# A nanobody against two helices of a Streptomyces dehydrogenase

A surface rich in alanine and glycine offers few large side chains to hold, so a binder must fit closely and make use of exposed backbone and scattered charges. That was the problem posed by two helices and an adjoining loop of a short subunit dehydrogenase from an unclassified Streptomyces. All structures and binding outcomes here were computed by a prediction model, not measured.

Target sequence: MTATTTDRRVIVVTGVSSGFGSLAAGALAAAGHTVYAGMRATADRNAPRVAELAALAAADGVDVRGIEMDVQDQVSVDAAIDRIVAERGRLDAVVHNAGHMTLGPAEAFTPEQLAALYDVNVLSTQRVNRAALPHLRRRCRSGAPLGLPGPSRRETNRS

Starting nanobody: QVQLVESGGGLVQAGGSLRLSCAASGIIDNILRMGWYRQAPGKERELVAGIYLINGRAYYADSVKGRFTISRDNAKNTVYLQMNSLKPEDTAVYYCAALRGLSFSPAYWGQGTQVTVSS

Predicted starting complex, target first:
């Protein structure tokens, strides 16, 4: 039996096509939260994954779905966040999972390879935080239970 | 690498009960769910019940709701299927399965245990 709606949160997890993101999204869904699993190419190579999540949600009785979100593209991120808020009226938390680490000697990376790693691992979180923060702040100002704090569009306090 | 070992199958009269066990061993750190599937002769393998290991949230096929209960003992890495009010239609090979993350399809299967329900 799921918990009451008073503790249900609306959560987006970035980078859920595989790996740790899938574990994180699954754990949150098992706890009764509404989970948006962010991934790329949901109408193309990941369309089967989106369909698989829908079937799993129905079979398991959990609230999880795929959503198009390329964390390297601010327009994609903005659209995903806007869609979540349009569908659910709120966004309570962001779980930053997209990106990857490459292990190796630093001198083996070209400047271009380092820039790409920085973009997907560091700048991605700023893109998502900037899109999400106005909606997290709206909940805080309305007196609703606070989600995770994030940076402000007017003044940022990086977390 | 995950190994799954089922036990508890057998022959039982209609209306009776059986309890299946599945012990998991190996590297299980990315296994989010475990479950039971069954396959009757000439039919496709179908979900019976599953359980989320982190909090024990269970889910069931419509055909077994109210009669079967899945549970877990994380200290032993074991899941159980208590099958009550058994019907001849429950006759099948029952397979334990382990699933990574939010995958729909199991990553690992046991070898199966036969359950036969006689009228």
């Amino acid at each position: 039996m799921t918990a009451t709606t008073t503790d249900r949160r609306v959560i987006v997890v970035t980078g859920v096509s595989s790996g740790f993101g899938s574990l994180a999204a699954g754990a949150l869904a098992a706890a009764g939260h509404t989970v948006y699993a962010g991934m790329r190419a949901t109408a193309d190579r990941n369309a089967p994954r989106v369909a698989e999540l829908a079937a799993l949600a129905a079979a398991d009785g959990v609230d999880v779905r795929g959503i198009e979100m390329d964390v390297q593209d601010q327009v994609s991120v903005d659209a995903a966040i806007d869609r979540i808020v349009a569908e659910r009226g709120r966004l309570d938390a962001v779980v930053h999972n997209a990106g990857h680490m490459t292990l190796g000697p630093a001198e083996a990376f070209t400047p271009e390879q380092l820039a790409a790693l920085y973009d997907v691992n560091v700048l991605s979180t700023q893109r998502v935080n900037r899109a999400a923060l106005p909606h997290l702040r709206r909940r805080c100002r309305s007196g609703a239970p606070l989600g995770l704090p994030g940076p402000s569009r007017r003044e940022t306090n990086r977390s | 690498q995950v190994q799954l070992v089922e036990s508890g199958g057998g022959l039982v009269q209609a209306g009776g009960s059986l309890r299946l066990s599945c012990a998991a061993s190996g590297i299980i750190d990315n296994i989010l769910r475990m479950g039971w599937y069954r396959q009757a002769p000439g039919k496709e393998r179908e979900l019976v019940a599953g359980i989320y290991l982190i909090n024990g949230r269970a889910y069931y096929a419509d055909s077994v709701k109210g009669r079967f209960t899945i549970s877990r003992d994380n200290a032993k890495n074991t899941v159980y299927l208590q099958m009550n009010s058994l019907k001849p239609e429950d006759t099948a090979v029952y397979y334990c399965a382990a699933l990574r993350g939010l995958s729909f399809s199991p990553a690992y299967w046991g070898q199966g245990t036969q359950v036969t329900v006689s009228s």

Numbering runs sequentially along each chain, not by an antibody scheme. Each nanobody mutant was made from and compared with the reference, the best design so far.

## CDR3 and CDR2 along the second helix and loop

The first substitution, Phe104 to Pro, replaced a residue that lay against target Glu52, Ala55 and Leu56 and hydrogen-bonded to Glu52 through its backbone. The predicted grip loosened sharply. Proline only touched Glu52, and binder Tyr52 lost contact with target Val62. Proline lacks an amide hydrogen, which probably explained the missing bond.

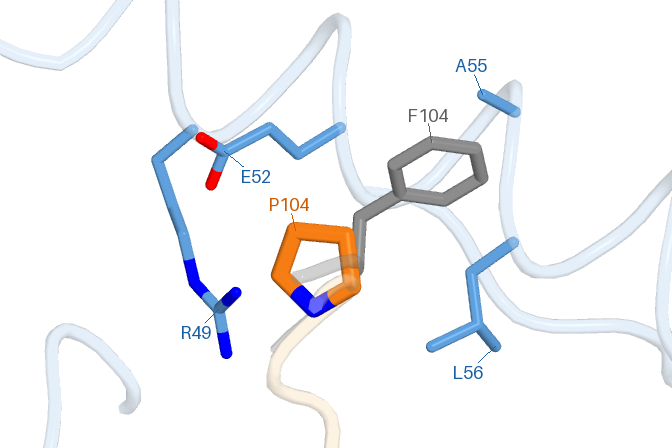
Phe104 to Pro, with the old side chain gray, the new one orange, and target Glu52, Ala55 and Leu56 blue. In every panel, a dashed line is a polar contact in that particular model; the text follows the consensus of the predictions, so the two can differ.

Arg57 to Tyr changed a residue that touched target Ala30 and Val62 and hydrogen-bonded to the Gly61 backbone. The mutant showed a large loss in computed affinity. It could not be placed reliably, perhaps because a rigid ring fitted poorly beside the loop.

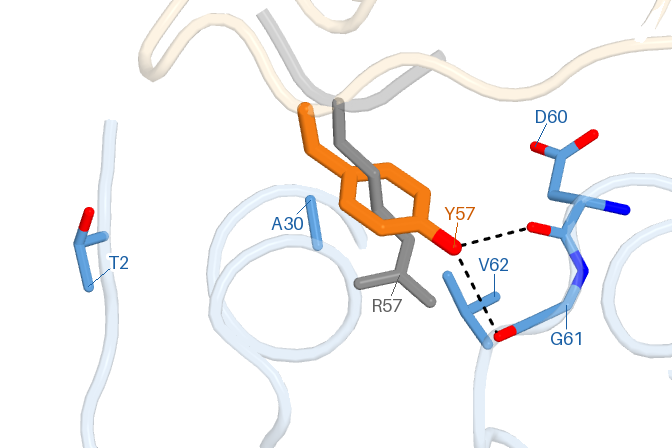
Arg57 to Tyr, near target Ala30, Gly61 and Val62.

Tyr59 to Leu exchanged a ring resting on target Asp60 for a branched chain. In a word, the prediction was worse, and by a lot. No dependable pose emerged, though I suspected that the flat ring mattered.

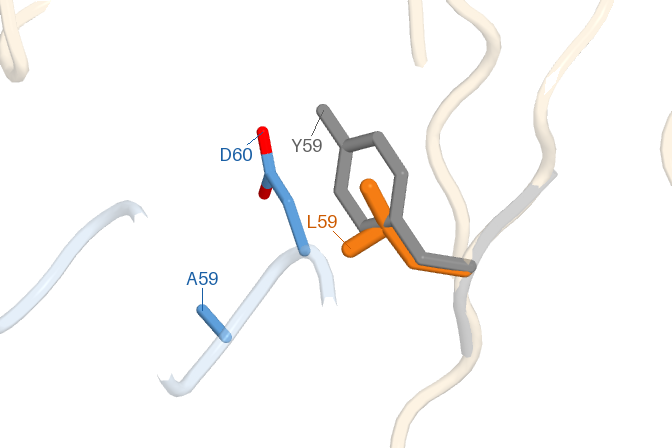
Tyr59 to Leu, overlaid on the reference pose, near target Ala59 and Asp60.

Phe104 to Leu revisited the contact with target Glu52, Ala55 and Leu56. The modelled grip tightened, and this mutant became the reference. Leucine kept the same partners and backbone bond, so the contacts did not explain the gain.

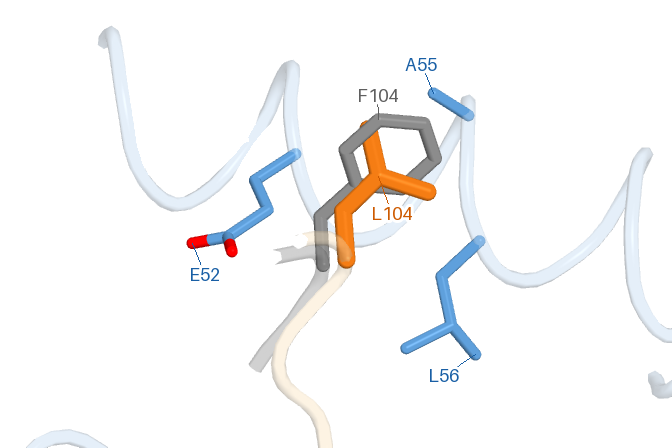
Phe104 to Leu, beside target Glu52, Ala55 and Leu56.

Arg57 to Asn shortened the side chain that reached target Ala30, Gly61 and Val62. Predicted affinity fell steeply. The binding geometry was uncertain, but a short polar amide may have covered those nonpolar residues poorly.

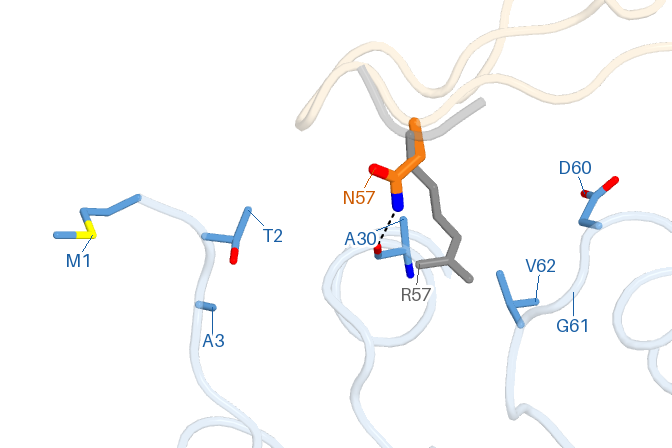
Arg57 to Asn, near target Ala30, Gly61 and Val62.

## Along the first helix

Gly101 to His added a side chain where CDR3 just grazed target Ser22 and Leu23. My short verdict on the prediction was much worse. The nanobody found no convincing placement, possibly for lack of room for the ring.

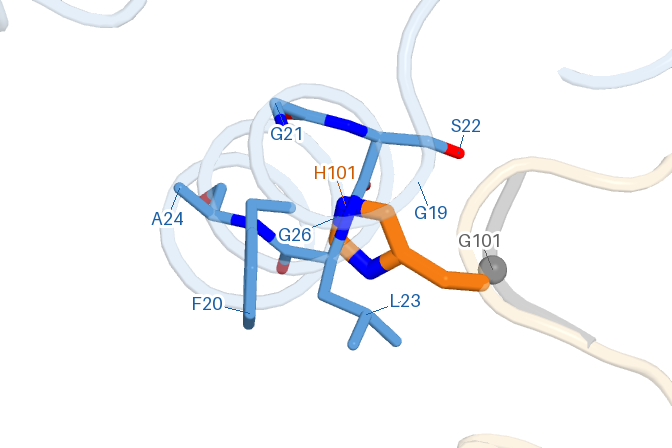
Gly101 to His, overlaid on the reference pose, near target Ser22 and Leu23.

Gly101 to Val put a smaller, nonpolar group at the same glancing contact. The computed grip slackened greatly, again without a trustworthy pose. Together, the two mutants suggested that the loop needed glycine's small size or backbone freedom.

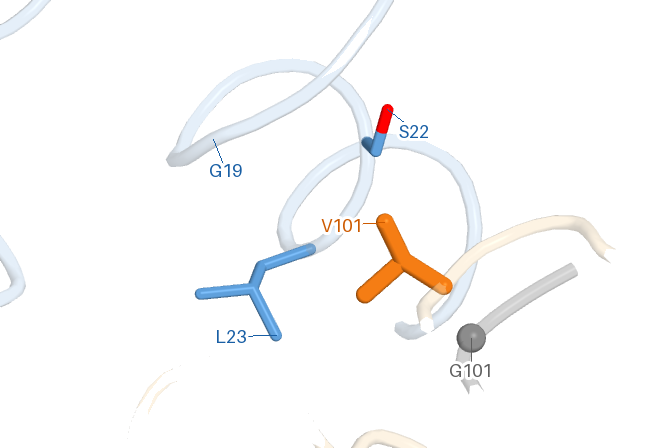
Gly101 to Val, beside target Gly19, Ser22 and Leu23.

Asn55 to Ser trimmed a residue that touched target Ala30 and hydrogen-bonded to its backbone. The result was a large loss in expected affinity. With no reliable structure, I could only infer that serine was too short to keep the bond.

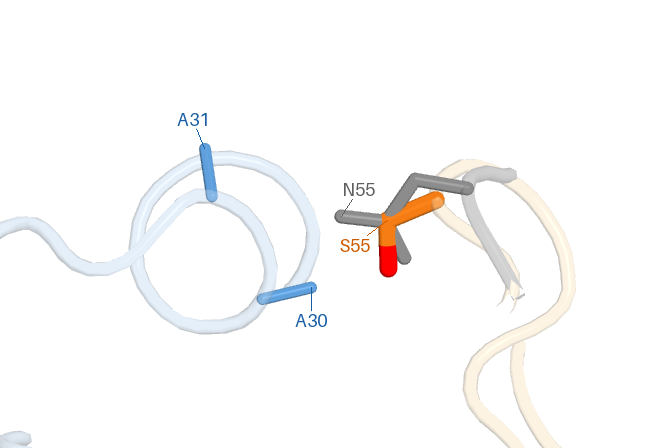
Asn55 to Ser, overlaid on the reference pose, near target Ala30 and Ala31.

## Around target Asp60 and Glu52

Tyr59 to Glu replaced the ring lying on target Asp60 with an acid. Put briefly, the prediction was far worse. The pose was unresolved, but repulsion between carboxylates could have compounded the loss of the ring.

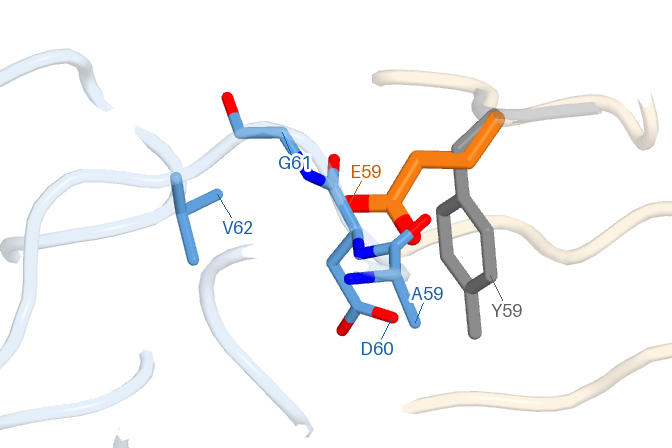
Tyr59 to Glu, overlaid on the reference pose, near target Ala59 and Asp60.

Asp29 to Asn, Leu99 to Phe and Leu104 to Pro came together. The first two positions had no steady target contact, while Leu104 lay against target Glu52, Ala55 and Leu56. The predicted grip weakened drastically, leaving no credible pose. Proline was my suspect from its earlier showing, though this mutant could not separate the three.

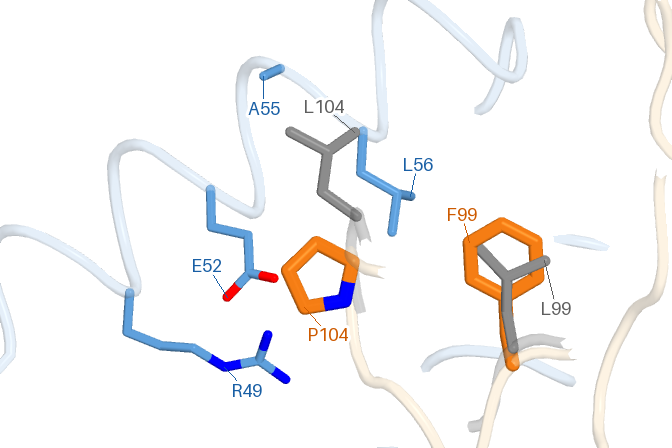
Leu104 to Pro and Leu99 to Phe, overlaid on the reference pose, with target Glu52, Ala55 and Leu56.

Tyr59 to Phe removed only the hydroxyl from the ring against target Asp60. Computed affinity rose, and Phe59 joined Leu104 in the reference. The contact persisted, suggesting that the ring was the useful part, although it did not explain why losing the hydroxyl helped.

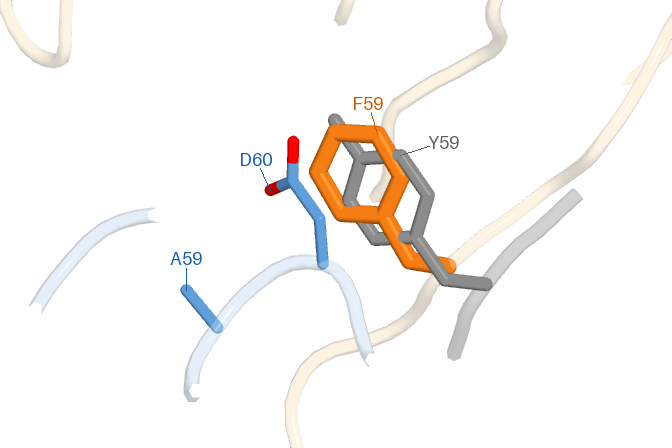
Tyr59 to Phe, beside target Ala59 and Asp60.

## Across both helices

Arg57 to Leu put a plain hydrocarbon where arginine met target Ala30, Val62 and the Gly61 backbone. In a word, the prediction was neutral, and the reference kept Arg57. Leucine touched only Ala30, while binder Phe59 gained contact with target Ala59. The hydrogen bond seemed dispensable in this background, perhaps because leucine preserved aliphatic contact better than tyrosine or asparagine had.

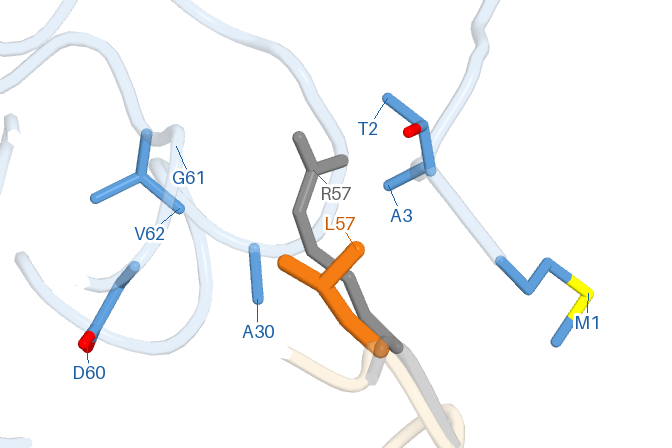
Arg57 to Leu, near target Ala30, Gly61 and Val62.

The next mutant combined Asn55 to Met, Arg57 to Leu and Leu102 to Val. Asn55 and Arg57 had bonded to the target backbone at Ala30 and Gly61. Leu102 had nestled among target Ser22, Ala25, Gly26, Leu53 and Leu56, its backbone bonding to Ser22 and Arg49. The modelled grip loosened severely, and no clear pose remained. Since Leu57 alone was tolerated, the likely causes were losing Asn55's bond, shortening Leu102, or both.

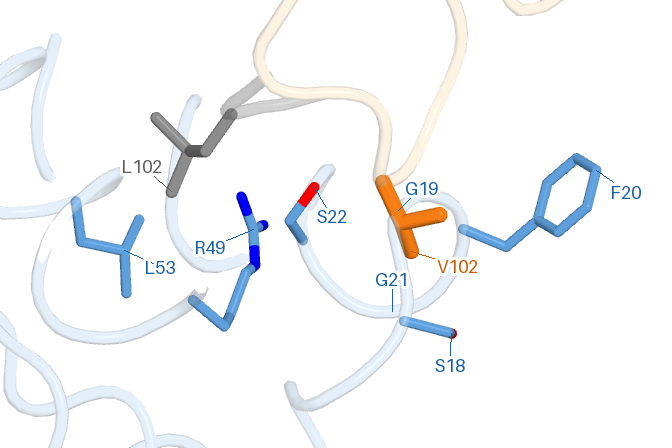
Leu102 to Val, overlaid on the reference pose, near target Ser22, Arg49 and Leu53.

Ile54 to Val, Gly56 to Asp and Ser103 to Arg were also made together. Ile54 had touched target Ala27, Gly56 had no steady partner, and Ser103 had hydrogen-bonded to target Glu52. Predicted affinity improved, and all three entered the reference.

Val54 kept the Ala27 contact, Asp56 found no lasting partner, and binder Arg33 added packing against target Asp60. Arg103 lay against target Arg49 and Glu52, forming a salt bridge with the latter. That bridge plausibly outweighed the like charge of Arg49, but no substitution was tested alone.

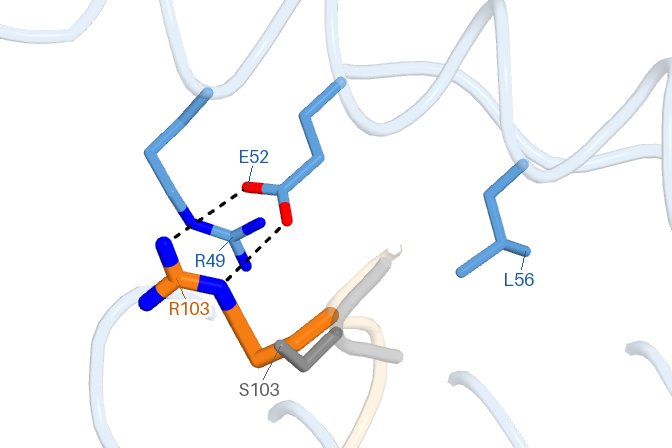
Ser103 to Arg, beside target Arg49, Glu52 and Leu56.

## The face and end of the second helix

Leu104 to Phe restored the original ring where leucine met target Glu52, Ala55 and Leu56. My one-word summary of the prediction was neutral, so Leu104 stayed. The contacts and backbone bond were unchanged, and leucine's earlier advantage apparently depended on the surrounding sequence.

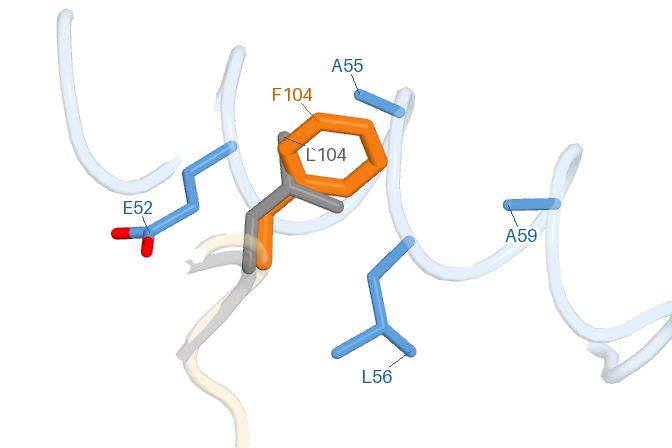
Leu104 to Phe, beside target Glu52, Ala55 and Leu56.

Phe59 to Thr swapped the ring on target Asp60 for a small polar group. The computed grip loosened. Threonine still touched Asp60, and binder Arg57 gained a bond to that residue's backbone. However, binder Arg33 and Tyr52 lost their packing against target Asp60 and Val62, respectively, suggesting that the ring had supported its neighbours.

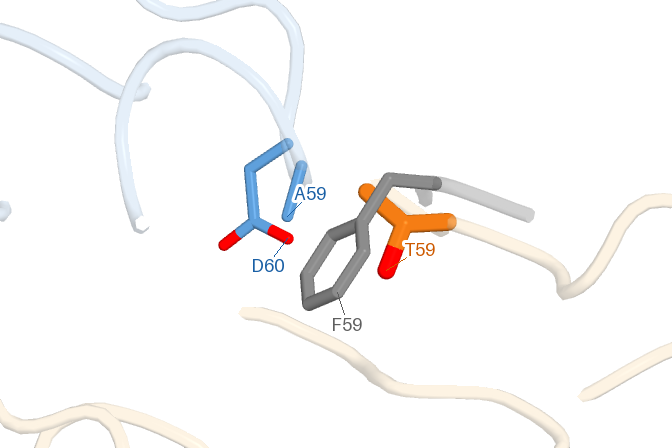
Phe59 to Thr, beside target Ala59 and Asp60.

Phe59 to Ile offered target Asp60 a branched hydrocarbon in place of the ring. The mutant lost predicted affinity. Its contacts shifted as with threonine, and binder Arg33 also lost contact with target Leu56. Hydrophobicity alone seemed unable to replace an aromatic shape.

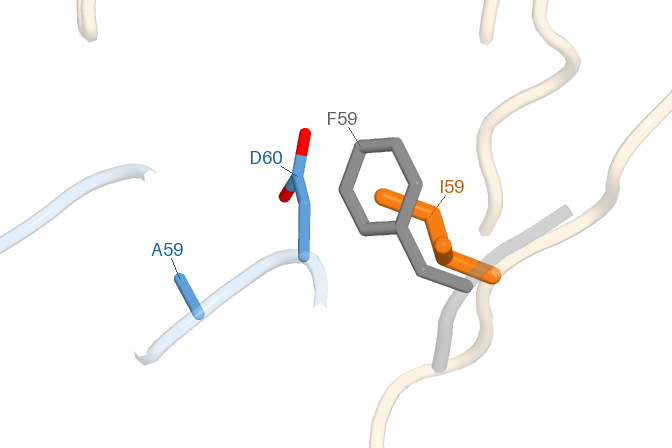
Phe59 to Ile, beside target Ala59 and Asp60.

## The whole interface

The best design carried Ile54 to Val, Gly56 to Asp, Tyr59 to Phe, Ser103 to Arg and Phe104 to Leu. It was predicted to bind far better than the starting nanobody, with a confidently modelled interface.

Final nanobody: QVQLVESGGGLVQAGGSLRLSCAASGIIDNILRMGWYRQAPGKERELVAGIYLVNDRAFYADSVKGRFTISRDNAKNTVYLQMNSLKPEDTAVYYCAALRGLRLSPAYWGQGTQVTVSS

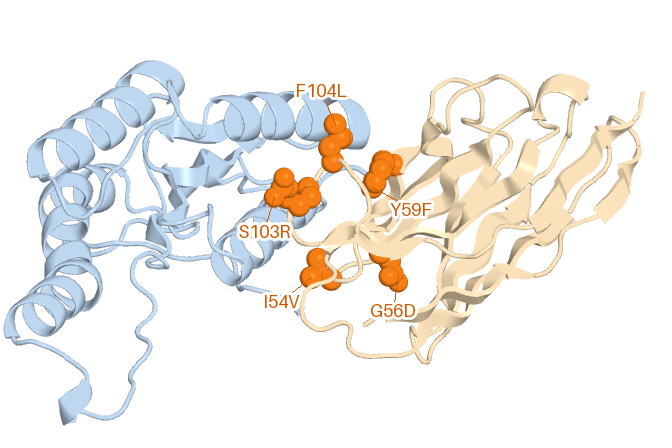
The final complex, with the target pale blue, the binder pale orange and side chains that differ from the start as orange spheres.

The predictions favored a CDR3 with glycine at 101, Leu102 spanning both helices, and leucine or phenylalanine at 104, bonding through its backbone to target Glu52. Arg103 paired with the same acid, though it was favored only as a package with Val54 and Asp56.

Around target Asp60, the favored binder offered a salt bridge from Arg33 and a hydrogen bond from Tyr52, neither ever varied, plus an aromatic ring at 59, preferably phenylalanine. Near target Ala30, it offered asparagine at 55 and the aliphatic reach of arginine or leucine at 57. The predictions argued against proline at 104, added bulk at 101, serine at 55, tyrosine or asparagine at 57, and nonaromatic residues at 59.